# A helical minibinder on the psi subunit of DNA polymerase III

The surface covered by the binder lay on the psi subunit of DNA polymerase III from Pseudomonadota. It combined a loop near the target's N-terminus with helices and loops toward its C-terminus, and it mixed nonpolar side chains with positively charged arginines.

Target sequence: MNEQQTIEALAWRILLCHKHPVSARLRFLIPSEAGVVLPQALPKLAVIAEQEQEAPVQCHPATALRCLQEALDIDWPLEPVGEFQLNMEVPGQILPVYLVALSGHELREPPPGTRWIDLPQSIGMPWLDRELLRRVYEVLIGFG

Starting binder sequence: SNPVLVAILKEIREELFALKRKVMGLIWAVQEAYDNGEITKEQKDEALGILDDMHEAVNDALEEVQEQIDANQ

Folding the sequences together gives this model.
């Protein structure tokens, strides 16, 4: 897969999850090789922005989702999760990270270059990757 | 249908969700303790193994409890 060659050009990233409707078990579709966001890794030196801000007037989450589905060649019942608001600070820009959720009871076959993990499988990943997934957990499961 | 049993099963379900949240918090605390140099890799791996088993068991129990709720409504 050569989609990584456009990483620095993308103005957004997506966290794609599935929350099991009975157990609330969270699983994430992630790149096989590195990181937890799609369609491509975060730029080097990315950090989580300390202030929550409304996204700039930029690519809408629904547009980003459509682009992601085209890039992965999938047509899944995915919905943006508006309660999740997270920005990355990278040199020279703010990079929004959107959360999308797959509906239904079953996972779908991961497209080439991706895999499903559940949350404990993030152990051993870099701190930033673990923190991103922890924040999804807090929004979707949380302290209730 | 057995509404007394269903009520008990729903209470069990709530306790299982609370346990799952605690297990996840402990998983993160163990990883953070390792990142801060407070425990060894062996200690981390041992604790995470136990916690991962608990996480799996709680997820399985939640599915079983829901099946019993559905069967007794």
């Amino acid at each position: 897969m050569n989609e990584q060659q456009t990483i620095e050009a993308l103005a957004w990233r997506i966290l794609l999850c599935h929350k099991h409707p009975v157990s609330a078990r969270l699983r994430f579709l992630i790149p096989s090789e590195a990181g937890v966001v799609l369609p491509q890794a975060l730029p080097k030196l990315a950090v989580i922005a300390e202030q929550e801000q409304e996204a700039p007037v930029q690519c809408h989450p629904a547009t980003a989702l459509r682009c992601l589905q085209e890039a992965l060649d999938i047509d899944w019942p995915l919905e943006p999760v508006g309660e999740f608001q997270l920005n990355m600070e990278v040199p020279g820009q703010i990079l929004p990270v959107y959360l999308v959720a797959l509906s239904g009871h079953e996972l779908r076959e991961p497209p080439p270059g991706t895999r499903w993990i559940d949350l404990p499988q993030s152990i051993g990943m870099p701190w930033l990757d673990r923190e991103l997934l922890r924040r999804v957990y807090e929004v979707l499961i949380g302290f209730g | 249908s057995n509404p007394v049993l269903v009520a008990i099963l729903k209470e069990i379900r709530e306790e299982l969700f609370a346990l799952k949240r605690k297990v996840m918090g402990l998983i993160w605390a163990v990883q953070e303790a390792y990142d801060n140099g407070e425990i060894t890799k062996e200690q981390k791996d041992e604790a995470l193994g136990i916690l991962d088993d608990m996480h799996e068991a709680v997820n399985d129990a939640l599915e079983e409890v829901q099946e019993q709720i559905d069967a007794n409504q």

The 73-residue binder met this surface with its first and second helices. All structures and binding effects described here were computed, and experiments might show something different.

## Trial 1: W28Y + Q31W

Both substitutions fell in the binder's first helix, where W28 rested against target L119, R134 and Y137, and Q31 against target I123 and R130. The variant was predicted to bind worse than the starting design. It had no reliable placement on the target. A smaller ring at 28 or crowding at 31 could have been responsible.

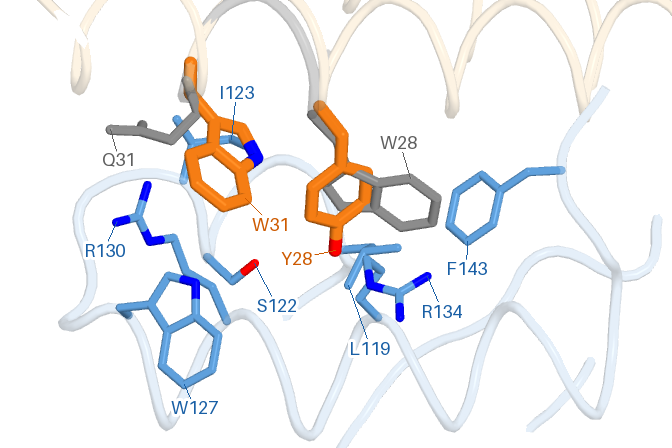
W28Y + Q31W near target L119, I123, R130 and R134, with old side chains in gray, new ones in orange and target residues in blue. Only one of the repeated predictions is pictured each time, with dashes for its possible hydrogen bonds; only those that persist from model to model count as bonds in the text.

## Trial 2: M24R + E56T

Binder M24, in the first helix, lay against target L119 and Y137. In the second helix, E56 formed a salt bridge with target R25 while sitting near the like-charged target D118. Predicted binding was far weaker, and the binder's position became uncertain. The pair put a charge into a nonpolar contact and removed a salt bridge, either of which could be costly.

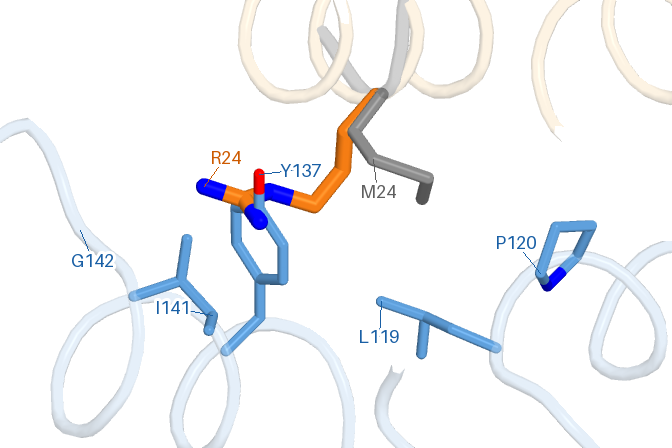
M24R near target L119, P120 and Y137, with the variant laid onto the earlier design's pose.

## Trial 3: W28V + Q66I

Valine replaced the binder tryptophan that touched target L119, R134 and Y137, and isoleucine replaced Q66, which met target V22 from the second helix. This was a much poorer predicted binder, with no dependable pose. Valine cannot cover the area of an indole ring, but the loss could not be assigned to it alone.

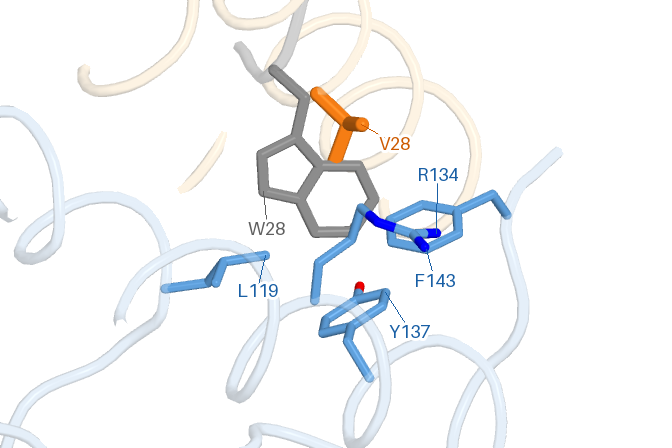
W28V beside target L119, R134, Y137 and F143.

## Trial 4: Q66I

Again working from the starting design, this trial changed only the glutamine beside target V22. The substitution was predicted to be severely damaging. No trustworthy pose emerged, although isoleucine might seem a natural partner for valine. Q66I was thus sufficient for a large loss, leaving the effect of W28V in trial 3 unresolved.

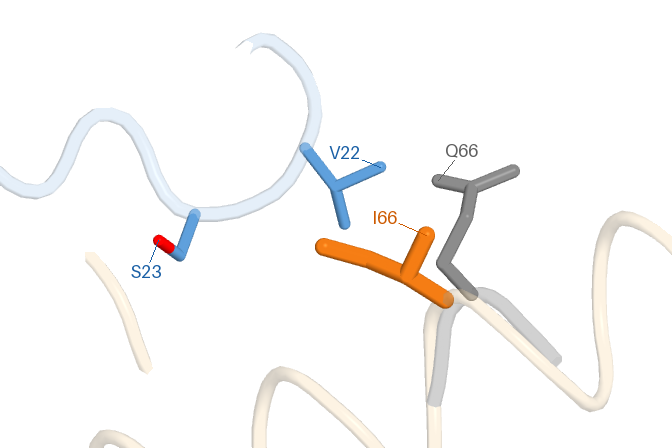
Q66I near target V22 and S23, with the variant superimposed on the earlier design's pose.

## Trial 5: H55Y + E56M

These neighbors sat in the binder's second helix, H55 against target P120 and E56 paired with target R25. The variant was predicted to bind worse, so the starting design remained the best design so far. Its arrangement on the target was unresolved. Methionine cannot form a salt bridge, a plausible cost, though the tyrosine's share was unknown.

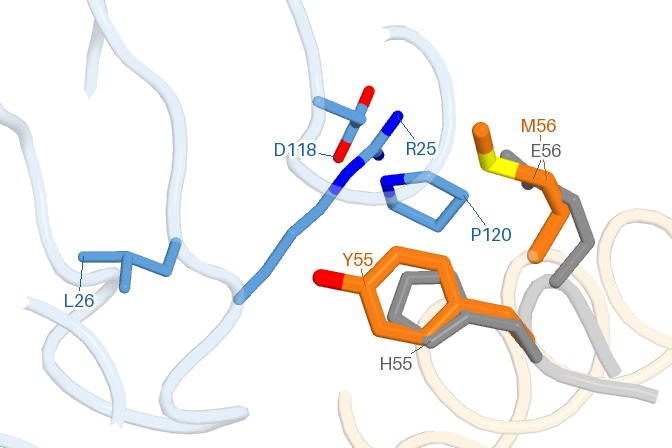
H55Y + E56M among target R25, L26, D118 and P120.

## Trial 6: D52F + E56D

Binder D52, also in the second helix, only grazed target P120, while E56 lay between the attraction of target R25 and the repulsion of target D118. The pair was predicted to be advantageous and was carried forward.

F52 settled against target P120 and I123, and D56 kept both the salt bridge and the unfavorable neighbor. Covering a nonpolar patch with a ring probably helped, although shortening the acid may also have contributed.

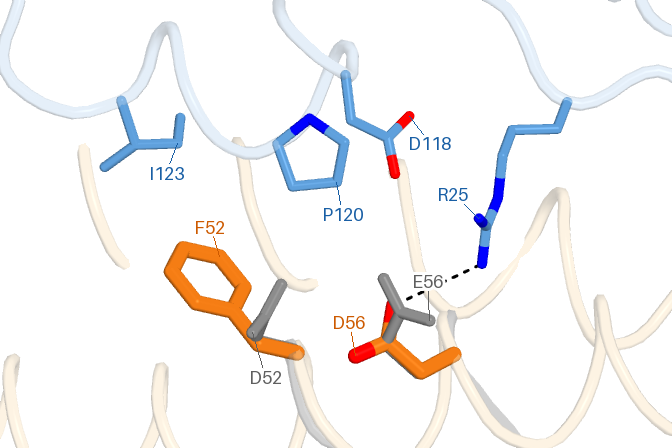
D52F + E56D with target R25, D118, P120 and I123.

## Trial 7: F52H

Histidine replaced the newly introduced phenylalanine over target P120 and I123. Predicted binding was weaker than for the best design so far, and F52 stayed.

H52 still touched P120 and hydrogen-bonded to its backbone, but no longer reached I123. Binder L48 gained contact with I123, and binder Q31 bonded to the backbone of target G124. These additions apparently did not make up for losing the larger, more hydrophobic ring.

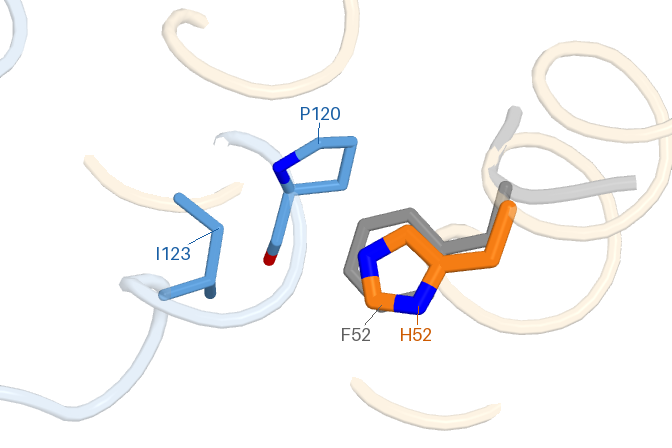
F52H next to target P120 and I123.

## Trial 8: Q31H

Binder Q31 lay against target I123 and R130. With histidine in its place, the design was predicted to bind far worse and lacked a well-defined pose. A rigid ring may have been unable to follow the path of the flexible glutamine between those residues.

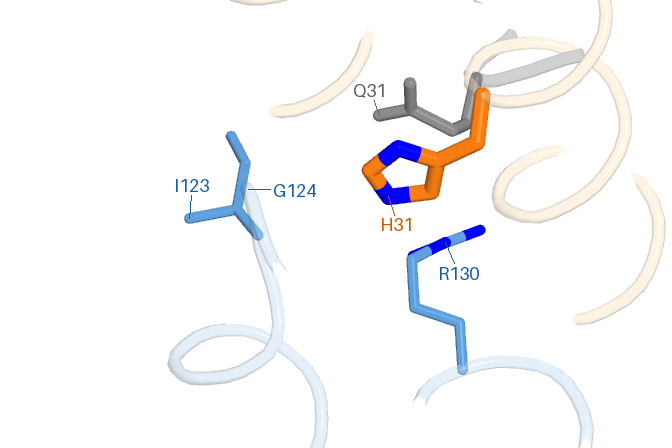
Q31H near target I123, G124 and R130.

## Trial 9: K10E + H55Y

Binder K10, in the first helix, had no consistent contact with the target, whereas H55 touched target P120. The variant was a better predicted binder and became the best design so far.

Y55 lay against target P120 and D118 and hydrogen-bonded to D118, while E10 made no lasting contact. The tyrosine's longer reach offered one explanation, but the charge reversal could also have suited this arginine-bearing surface. H55Y had accompanied a loss in trial 5, so its value could not be read from either pair alone.

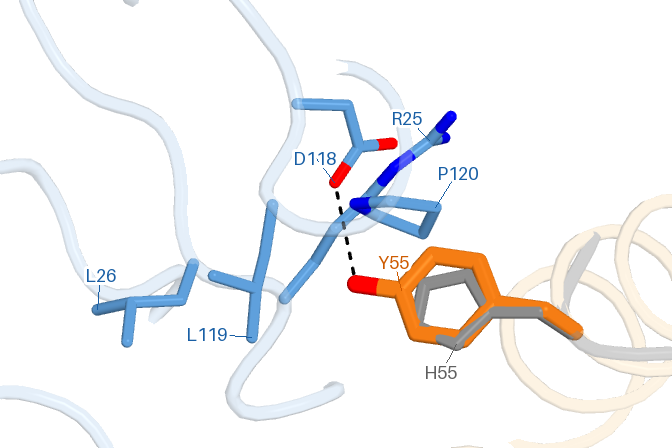
H55Y among target R25, D118, L119 and P120.

## Trial 10: N59G + Q66E

Both binder residues faced the target's early loop from the second helix, N59 touching R25 and Q66 touching V22. The combination was predicted to be highly damaging, and no convincing pose was found. Glycine removes a side chain and tends to destabilize helices, while glutamate placed a charge near a valine. Either might have caused the loss.

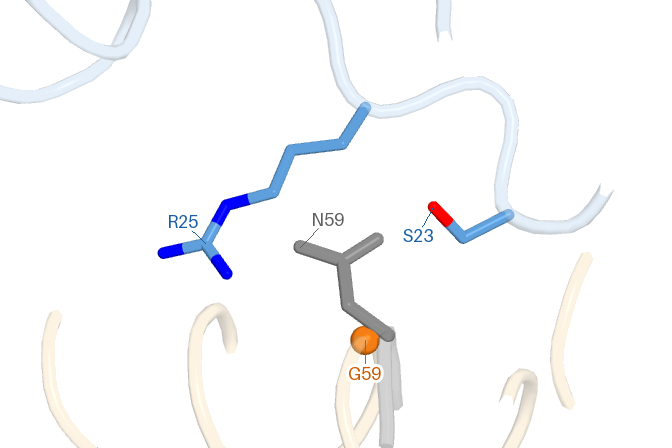
N59G beside target S23 and R25.

## Trial 11: R21Y + D35G

In the binder's first helix, R21 touched target I141 and the terminal G144, and D35 formed a salt bridge with target R130. Predicted binding fell sharply. The complex could not be placed with confidence. Losing the salt bridge, loosening the helix or removing a positive charge near the target's C-terminus could each have mattered.

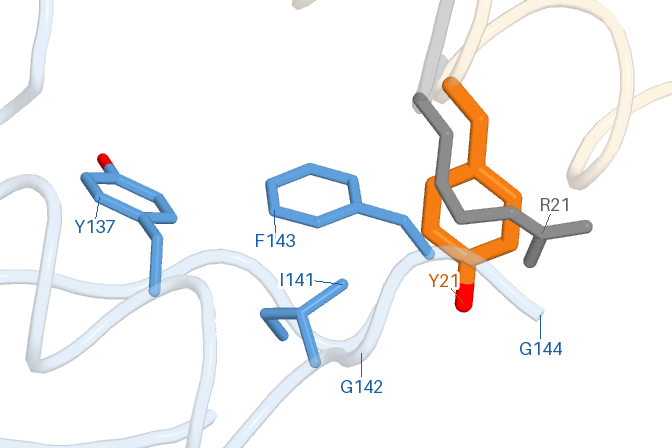
R21Y near target Y137, I141, F143 and G144.

## Trial 12: Q66N

This substitution kept the amide of binder Q66, next to target V22, but shortened the side chain by one carbon. The result was a far poorer predicted binder whose pose was uncertain. Asparagine and isoleucine both have less reach than glutamine and suit helices less well, which may explain their similar outcomes. The V22 contact alone hardly accounted for such large losses.

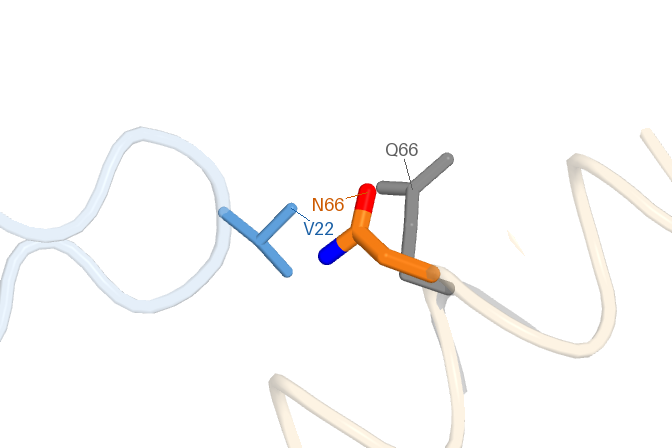
Q66N beside target V22.

## Trial 13: K20A

Binder K20, in the first helix, donated a hydrogen bond to the backbone of target S23. The alanine variant was predicted to bind better and became the best design so far.

A20 only brushed target A24, but its neighbors shifted. Binder F17 gained contact with A24, and binder R21 bonded to the backbone of target I141 and touched G142 instead of G144. Binder I27 and W28 lost contact with target I123 and Y137, respectively. Removing a long, charged side chain may have let the helix seat more comfortably, outweighing the lost hydrogen bond.

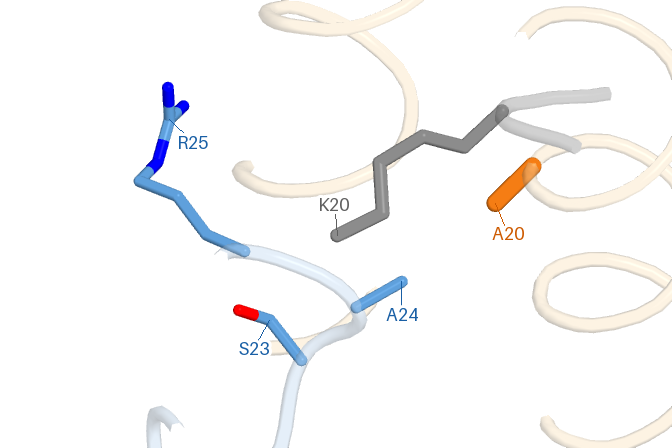
K20A facing target S23, A24 and R25.

## Trial 14: F17D

Binder F17, also in the first helix, covered target S23 and A24. Aspartate there was predicted to be very damaging, and F17 was retained.

D17 made no persistent contact. Elsewhere, binder E63 gained hydrogen bonds to target H20 and S23, and binder D56 gained a backbone hydrogen bond with target R25. These evidently could not replace a broad ring lying over the loop's small residues.

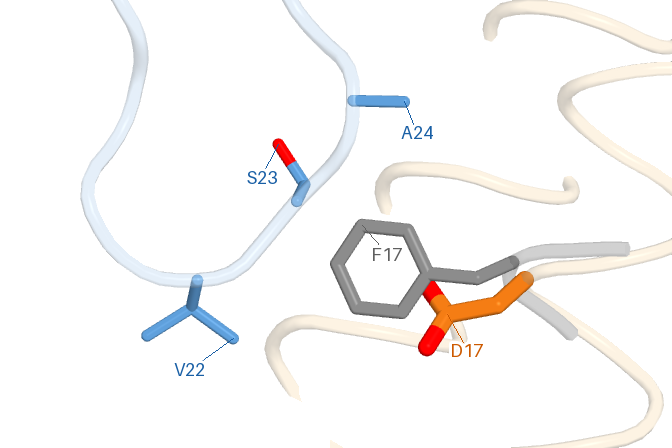
F17D near target V22, S23 and A24.

## Trial 15: N59R

By this stage, binder N59 lay along target S23, A24 and R25 and hydrogen-bonded to the A24 backbone. Predicted binding was weaker with arginine, which was not kept.

R59 touched the same residues but bonded to the S23 backbone instead. Binder M24, I27 and W28 gained contacts, while binder F17 lost target S23 and binder R21 lost its bond to target I141. The longer side chain may have shifted the binder, and its charge was probably unwelcome beside target R25.

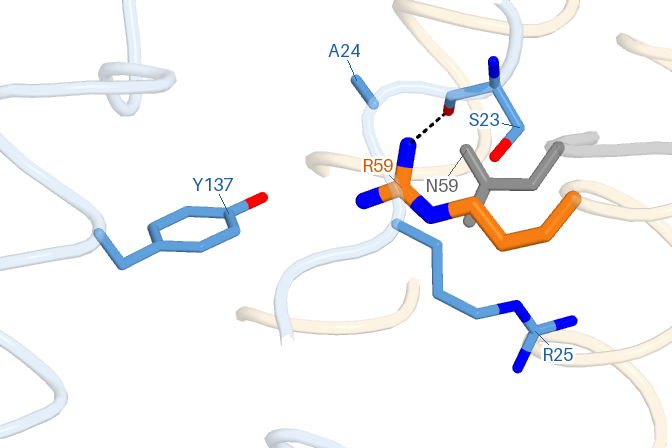
N59R with target S23, A24, R25 and Y137.

## Trial 16: Q31Y + N59D

Binder Q31 touched target I123 and hydrogen-bonded to target R130, while N59 held the A24 backbone. The pair was predicted to bind worse than the best design so far and was set aside.

Y31 hydrogen-bonded to target S122 and the I123 backbone, and still touched R130 without bonding to it. D59 kept the A24 bond, adding one to S23 and a salt bridge with R25. However, binder L48, L62 and E63 lost contact with target I123, S23 and H20, respectively. Local gains may have cost fit along the second helix, though neither substitution could be singled out.

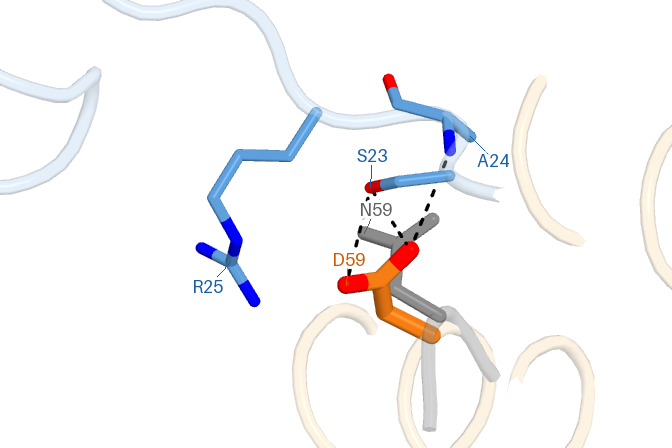
N59D alongside target S23, A24 and R25.

## The resulting design

The best design overall came from trial 13 and carried K10E + K20A + D52F + H55Y + E56D. It was predicted to bind far better than the start, with a confidently modelled interface. In that model, binder Y55 hydrogen-bonded to the backbone of target A24, rather than to D118 as in trial 9.

Final binder sequence: SNPVLVAILEEIREELFALARKVMGLIWAVQEAYDNGEITKEQKDEALGILFDMYDAVNDALEEVQEQIDANQ

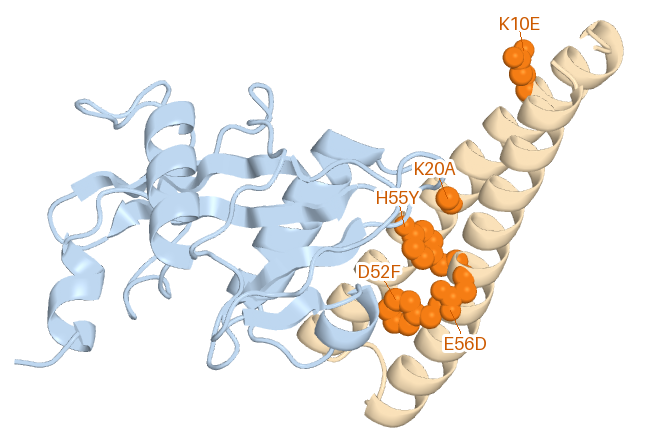
The whole final complex, with the target in pale blue, the binder in pale orange and side chains that differ from the start as orange spheres.

## What the target wants from a binder

The predictions favored nonpolar cover for target L119, P120 and I123, supplied by binder M24, W28, L48 and F52, with phenylalanine preferred to histidine at 52. They also favored acids at binder 35 and 56, facing target R130 and R25, and an arginine at 21 by the target's C-terminus, although these positions were changed only in pairs.

Along the target loop from V22 to R25, the favored binder residues were phenylalanine at 17, a small alanine at 20, asparagine at 59 and glutamine at 66, with tyrosine at 55 in the best combination. The predictions argued against rings in place of Q31, replacing Q66, an acid at 17 and an arginine at 59. Extra hydrogen bonds repeatedly accompanied weaker predicted binding, so they were no reason to give up a good fit.